User: Here is a minibinder design and its target, a Nonomuraea protein of peptidase inhibitor family I36.

Target: MFSRVARSLAAPALATLAAMAIATSTATPASAATTAGAAVAADKLALCKPGMFCIFGDTGYRGLFFGSATNVPNVGTATAPFGFNINDHTSSFWNRTGRTMCLFTHTNFRTPLQWQRANSTAIAVGIPPNEFTPNVGKLANDATSSFAACAQT

Starting binder: DNEMAEKLVELMLEKYGKDALIMVVENEEDNIIRVVVYLPEKGIEVIYEYDRETGKLLKKRRRRRRRR

Predicted structure:
Amino acid sequence: MFSRVARSLAAPALATLAAMAIATSTATPASAATTAGAAVAADKLALCKPGMFCIFGDTGYRGLFFGSATNVPNVGTATAPFGFNINDHTSSFWNRTGRTMCLFTHTNFRTPLQWQRANSTAIAVGIPPNEFTPNVGKLANDATSSFAACAQT
Amino acid sequence: DNEMAEKLVELMLEKYGKDALIMVVENEEDNIIRVVVYLPEKGIEVIYEYDRETGKLLKKRRRRRRRR
Repeated sequence: MFSRVARSLAAPALATLAAMAIATSTATPASAATTAGAAVAADKLALCKPGMFCIFGDTGYRGLFFGSATNVPNVGTATAPFGFNINDHTSSFWNRTGRTMCLFTHTNFRTPLQWQRANSTAIAVGIPPNEFTPNVGKLANDATSSFAACAQT
Repeated sequence: DNEMAEKLVELMLEKYGKDALIMVVENEEDNIIRVVVYLPEKGIEVIYEYDRETGKLLKKRRRRRRRR
């Protein structure tokens, strides 16, 4: 009786439209319209586990992945194991920690950085829970030396 | 692809705990997934290299980063 109605566009379409809060898997920019599978395969969002704050070396959540569930008073020195500076590789992020996170230009959580909201020219300092941006913007790019919950001063 | 890297991140968190800093680097040319686990309280880095296609561990190194 209901066996072949599983493709009923009404119910799946409604669920798809209603899943805006969970539509995290559909990279909402126009890219989802044509090759969503290819766009998903290009990023490293799946590596960012619940509870982590994750930064990515390239825009679009690509490139080097770096994740931490704890505050990081020093994201690294001028060199990583593979010969590049981690600070130069912060171009996008995803905050899965459940707390408002801040990026800082100096080690040990000094001098909060401004970052650019996704798909916007708006600038912010705090990163709300579950917030992500495919491009941190020029003020935060190449500038992050530490990150922590913003309650750290 | 991303499935293996995702599993490796989970494995490292289980092995070293939530305080571990995890970095993943991939190069298309050598088919190696490189995972670095940094334990800041101990000043230790553990570097893993896996074959991307087989999932086999090719190399594991441990390095000290602190000066004590």

How does it sit?

Model: Every structure and outcome here is a computer prediction, with no experiment behind it. The binder's first strand pairs with a target strand, I22 and V24 making backbone hydrogen bonds to target G67 and F65. Its first helix lies against target A46, L47, K49 and M52, while binder M23, V25, R34 and V36 cover target L64, P81 and F82.

User: Taking the best design so far as the parent, what do the binder swaps A5I, V24Y and R65H do?

Model: The mutant is predicted to be strongly deleterious. Binder A5 and V24 both rest on target L47, so larger side chains may crowd that spot. No reliable pose emerges, however, and no single swap can be blamed.

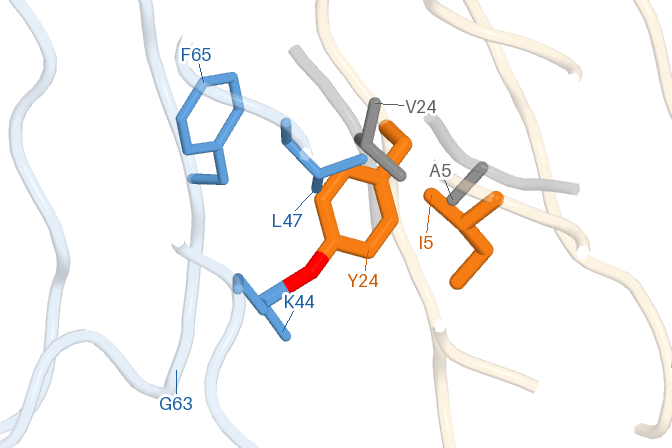
V24Y and A5I near target L47 and F65, with old side chains gray, new ones orange and target residues blue. These views use one predicted model apiece and draw its polar contacts as dashes; the text follows the consensus of the predictions, so the two can differ.

User: What about L21R?

Model: It is predicted to be beneficial and becomes the parent. On the first strand, arginine keeps leucine's contacts with target F66 and V72, reaches S68 and hydrogen-bonds to the N71 backbone. Its long stalk and polar tip plausibly suit this partly hydrophobic site.

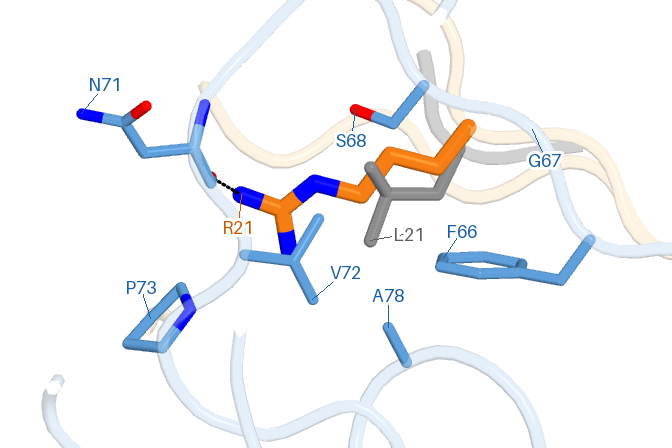
L21R with target F66, S68, N71 and V72.

User: And A20Y, R21Q and E26K?

Model: They score far below the parent. Binder Y20 meets target M52 and A69, Q21 trades F66 and V72 for hydrogen bonds along target S68 to N71, and K26 reaches target L64, F82 and F84. But the pose shifts, and the binder's helix loses its links to target D43 and K49, which may outweigh the gains.

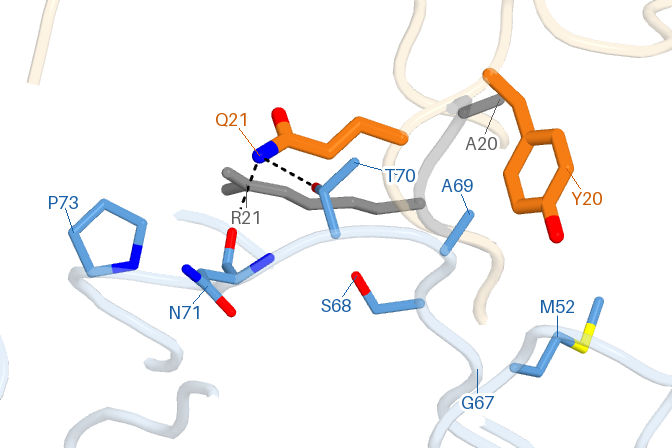
R21Q and A20Y with target M52, S68, A69, T70 and N71.

User: How do A5M, E10D and M23A fare?

Model: Together they are predicted to be neutral. Binder M5 adds target K44, and D10 forms a salt bridge with target K49. Shortening binder M23 gives up target L64, T79 and P81 for F82, so gains and losses may cancel.

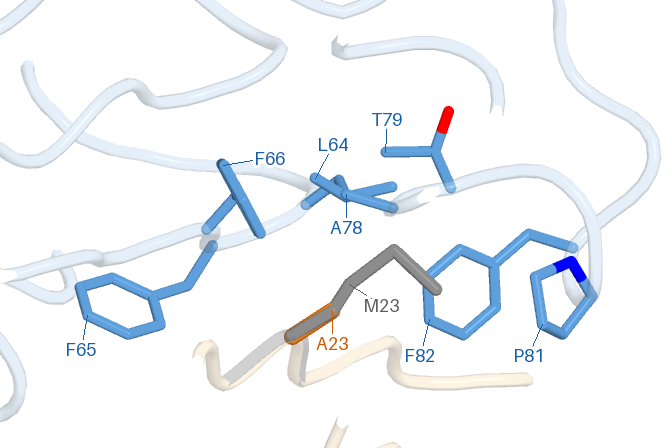
M23A with target L64, T79, P81 and F82.

User: What of E6K, K18D and V25F?

Model: This mutant ranks far lower, with no trustworthy pose. E6K replaces a salt bridge to target K49 with a like charge, a plausible source of repulsion. Binder K18 only grazes target A69, and V25 touches target L64 and F84, but the effects cannot be separated.

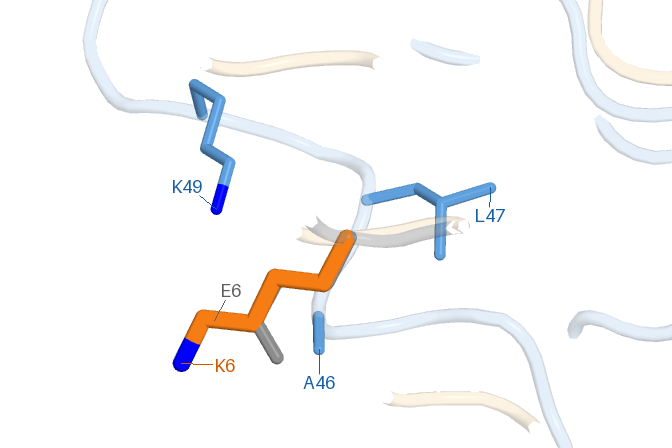
E6K near target A46, L47 and K49, with the mutant overlaid on the parent's pose.

User: And D1S, E10D and K18P?

Model: They score above the parent and are carried forward. Binder D10 gains a salt bridge to target K49, while S1 and P18 only brush the target. E10D also appears in an earlier neutral mutant, so the contacts leave the cause unsettled.

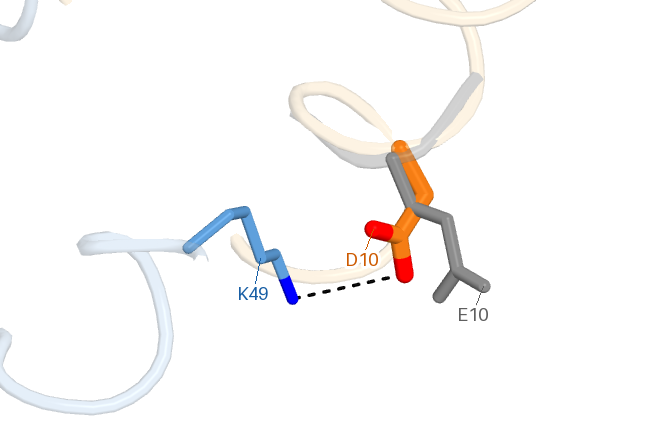
E10D beside target K49.

User: What does R68Q do?

Model: It is predicted to be harmless, without improving anything. The binder's terminal arginine has no lasting target contact, and glutamine's new touch on target T77 seems to matter little.

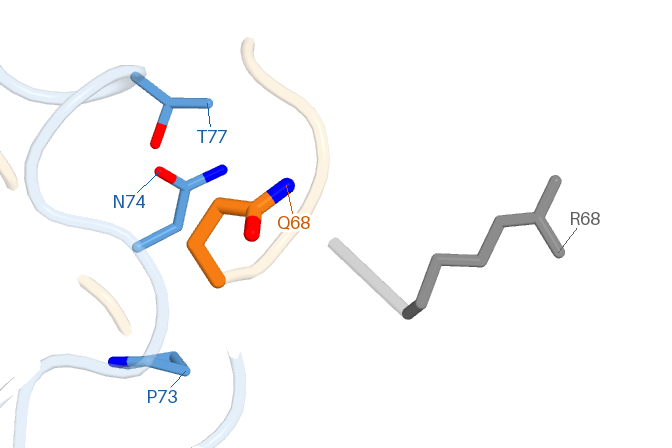
R68Q near target P73, N74 and T77, with the old binder overlaid on the new pose.

User: How about I22V, E26W and Y38K?

Model: The mutant is predicted to bind more weakly. Binder V22 keeps the backbone bond to target G67, W26 lies against target K44, and K38 hydrogen-bonds to target T77. These contacts do not explain the drop, though losing an acid near target K44 could contribute.

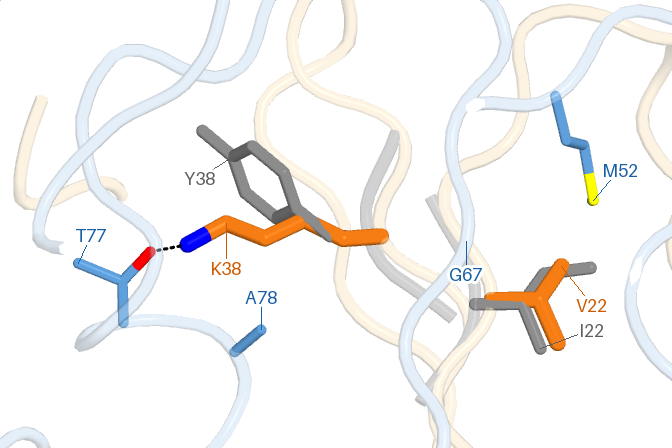
I22V and Y38K with target M52, G67, T77 and A78.

User: And A5M alone?

Model: It ranks level with the parent. Methionine keeps alanine's contact with target L47 and extends to K44, so this helix position appears to have room for a flexible side chain without rewarding it.

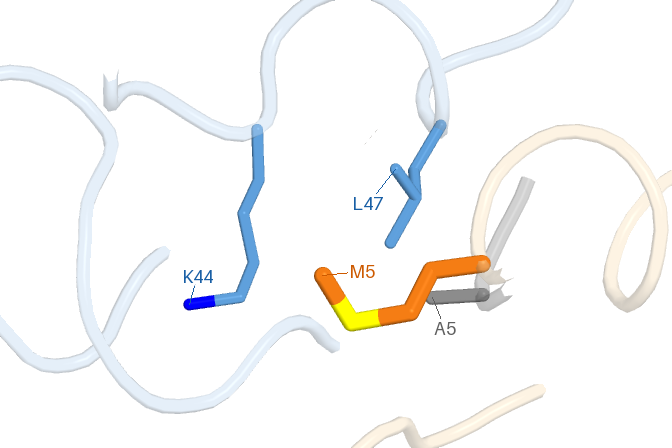
A5M with target K44 and L47.

User: What about R21Y, V25Y and E26T?

Model: The prediction is neutral. Binder Y21 reproduces arginine's packing and its bond to the target N71 backbone, while T26 stays marginal. Binder Y25 spreads from target L64 onto F82 and F84, suggesting that ring size alone does not explain the V25F mutant's poor result.

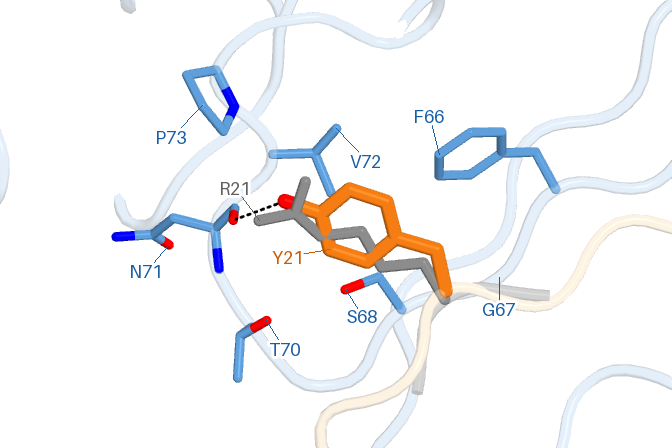
R21Y with target F66, S68, N71 and V72.

User: And D10N?

Model: It scores about the same. A hydrogen bond replaces the salt bridge to target K49, so a polar partner seems sufficient at binder position 10.

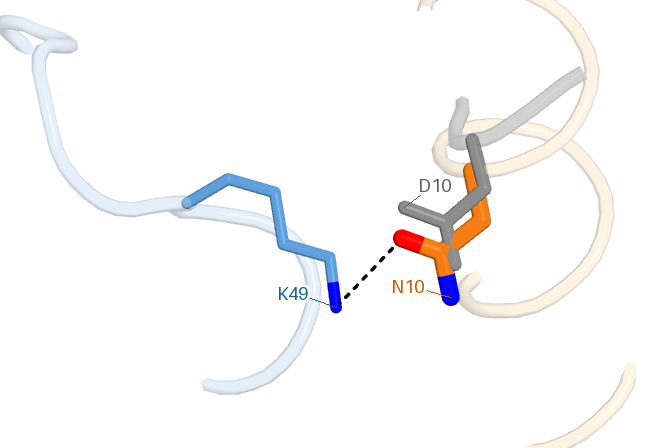
D10N beside target K49.

User: How do E28D, R34Q and E45Q fare?

Model: The ranking is essentially unchanged. Binder D28 lets go of target V40, Q34 lets go of target F82, and Q45 only skims target T77 and A78. The lost contacts appear dispensable in this combination.

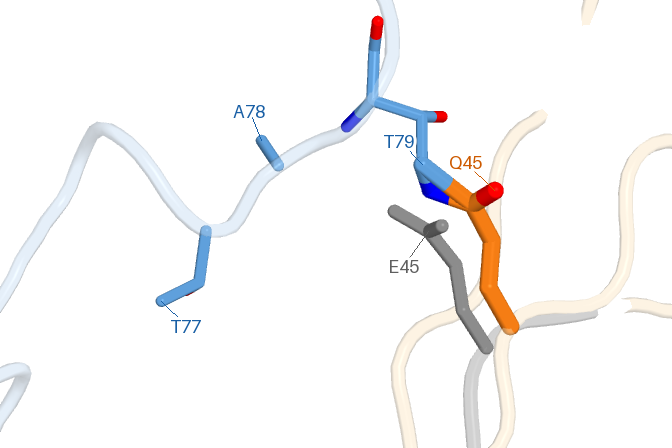
E45Q near target T77, A78 and T79.

User: And E45Q alone?

Model: That is predicted to be neutral too. Glutamate on the binder's third strand hardly reaches target T77, and glutamine settles against target P81 with no evident benefit.

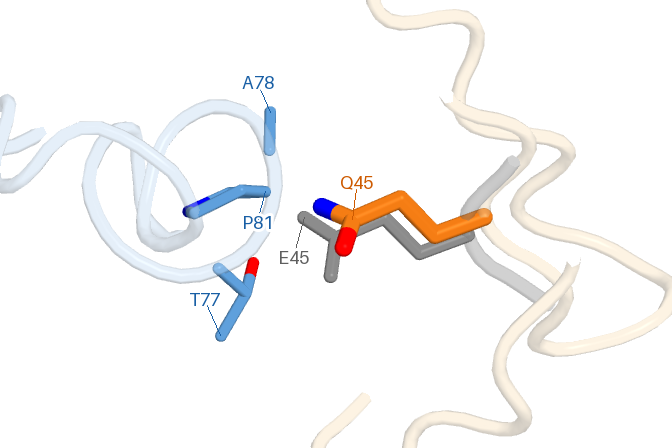
E45Q with target T77, A78 and P81.

User: What of E28D, E49A and R65Q?

Model: They rank alongside the parent. Binder D28 again releases target V40, A49 loses a faint contact with target F82, and Q65 still grazes target T77. All seem peripheral in this pose.

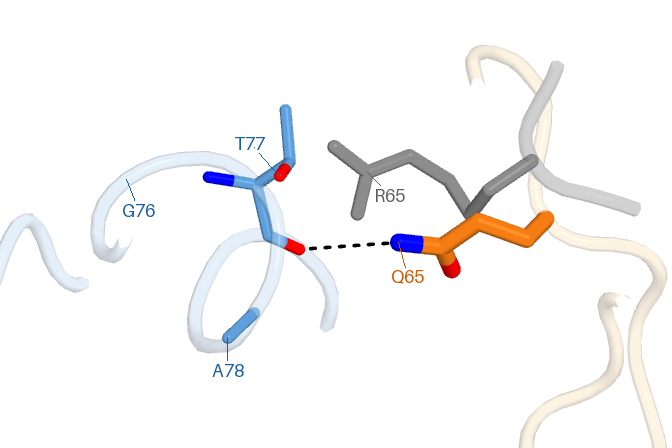
R65Q near target G76, T77 and A78.

User: How about E6S, V25L and R34E?

Model: The mutant is predicted to bind more tightly and becomes the parent. Binder S6 exchanges the salt bridge for hydrogen bonds to target K49 and the A46 backbone. Where valine touches only target L64, binder L25 also covers G63, P81, F82 and F84, and binder E34 adds P81 to its F82 contact.

Fuller burial of this hydrophobic patch may help, but Y25 covers much of it in a neutral mutant, and no swap is isolated. The gain comes even though binder R21 loses target F66 and N71.

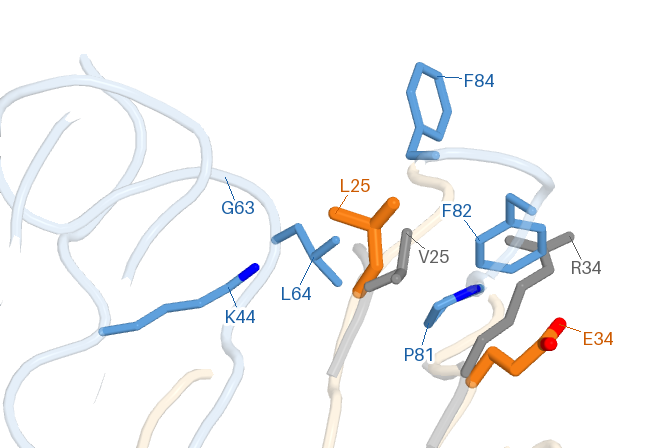
V25L and R34E with target G63, L64, P81, F82 and F84.

User: And R67H?

Model: It scores level with the parent. Neither side chain in the binder's tail holds a steady contact with the target.

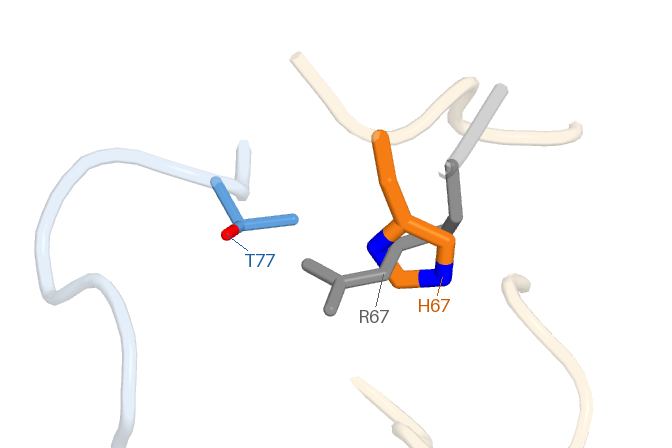
R67H near target T77.

User: Which design ranks highest overall?

Model: The one carrying D1S, E6S, E10D, K18P, L21R, V25L and R34E. It ranks far above the start, with a confidently predicted interface.

Final binder: SNEMASKLVDLMLEKYGPDARIMVLENEEDNIIEVVVYLPEKGIEVIYEYDRETGKLLKKRRRRRRRR

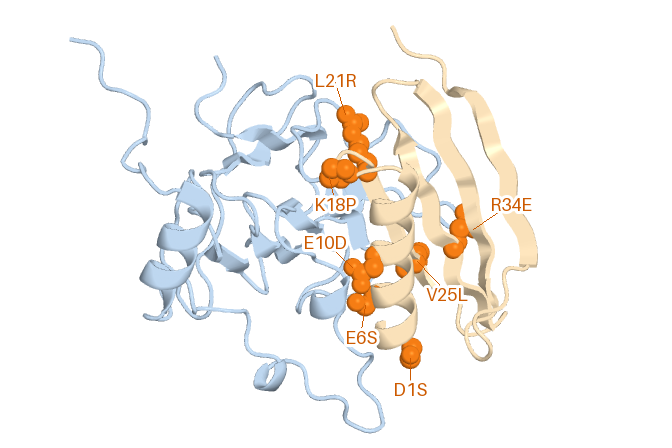
The final complex, with the target pale blue, the binder pale orange and side chains changed from the start as orange spheres.

User: What does this target want from a binder?

Model: The predictions favor a strand that pairs with target F65 and G67 through binder V24 and I22. Beside it, they favor hydrophobic cover for target L64, P81, F82 and F84, supplied mainly by binder L25 with M23, I32 and V36. At binder position 21, arginine outranks leucine, and tyrosine appears tolerated. Binder E45, R63 and R65 add hydrogen bonds to target T77 and T79 in the final model, though swaps at 45 and 65 in neutral mutants suggest flexibility there.

On the helix, the predictions favor nonpolar side chains at binder 5, 9 and 13 against target L47, K49 and M52, and polar or acidic ones at 6 and 10 facing K49. Swaps at tail positions 67 and 68 offer no gain. The changes to avoid, tentatively because each comes in a group, are added bulk at binder 5 and 24 together, a positive charge at 6, and combinations that shift the pose and loosen the helix.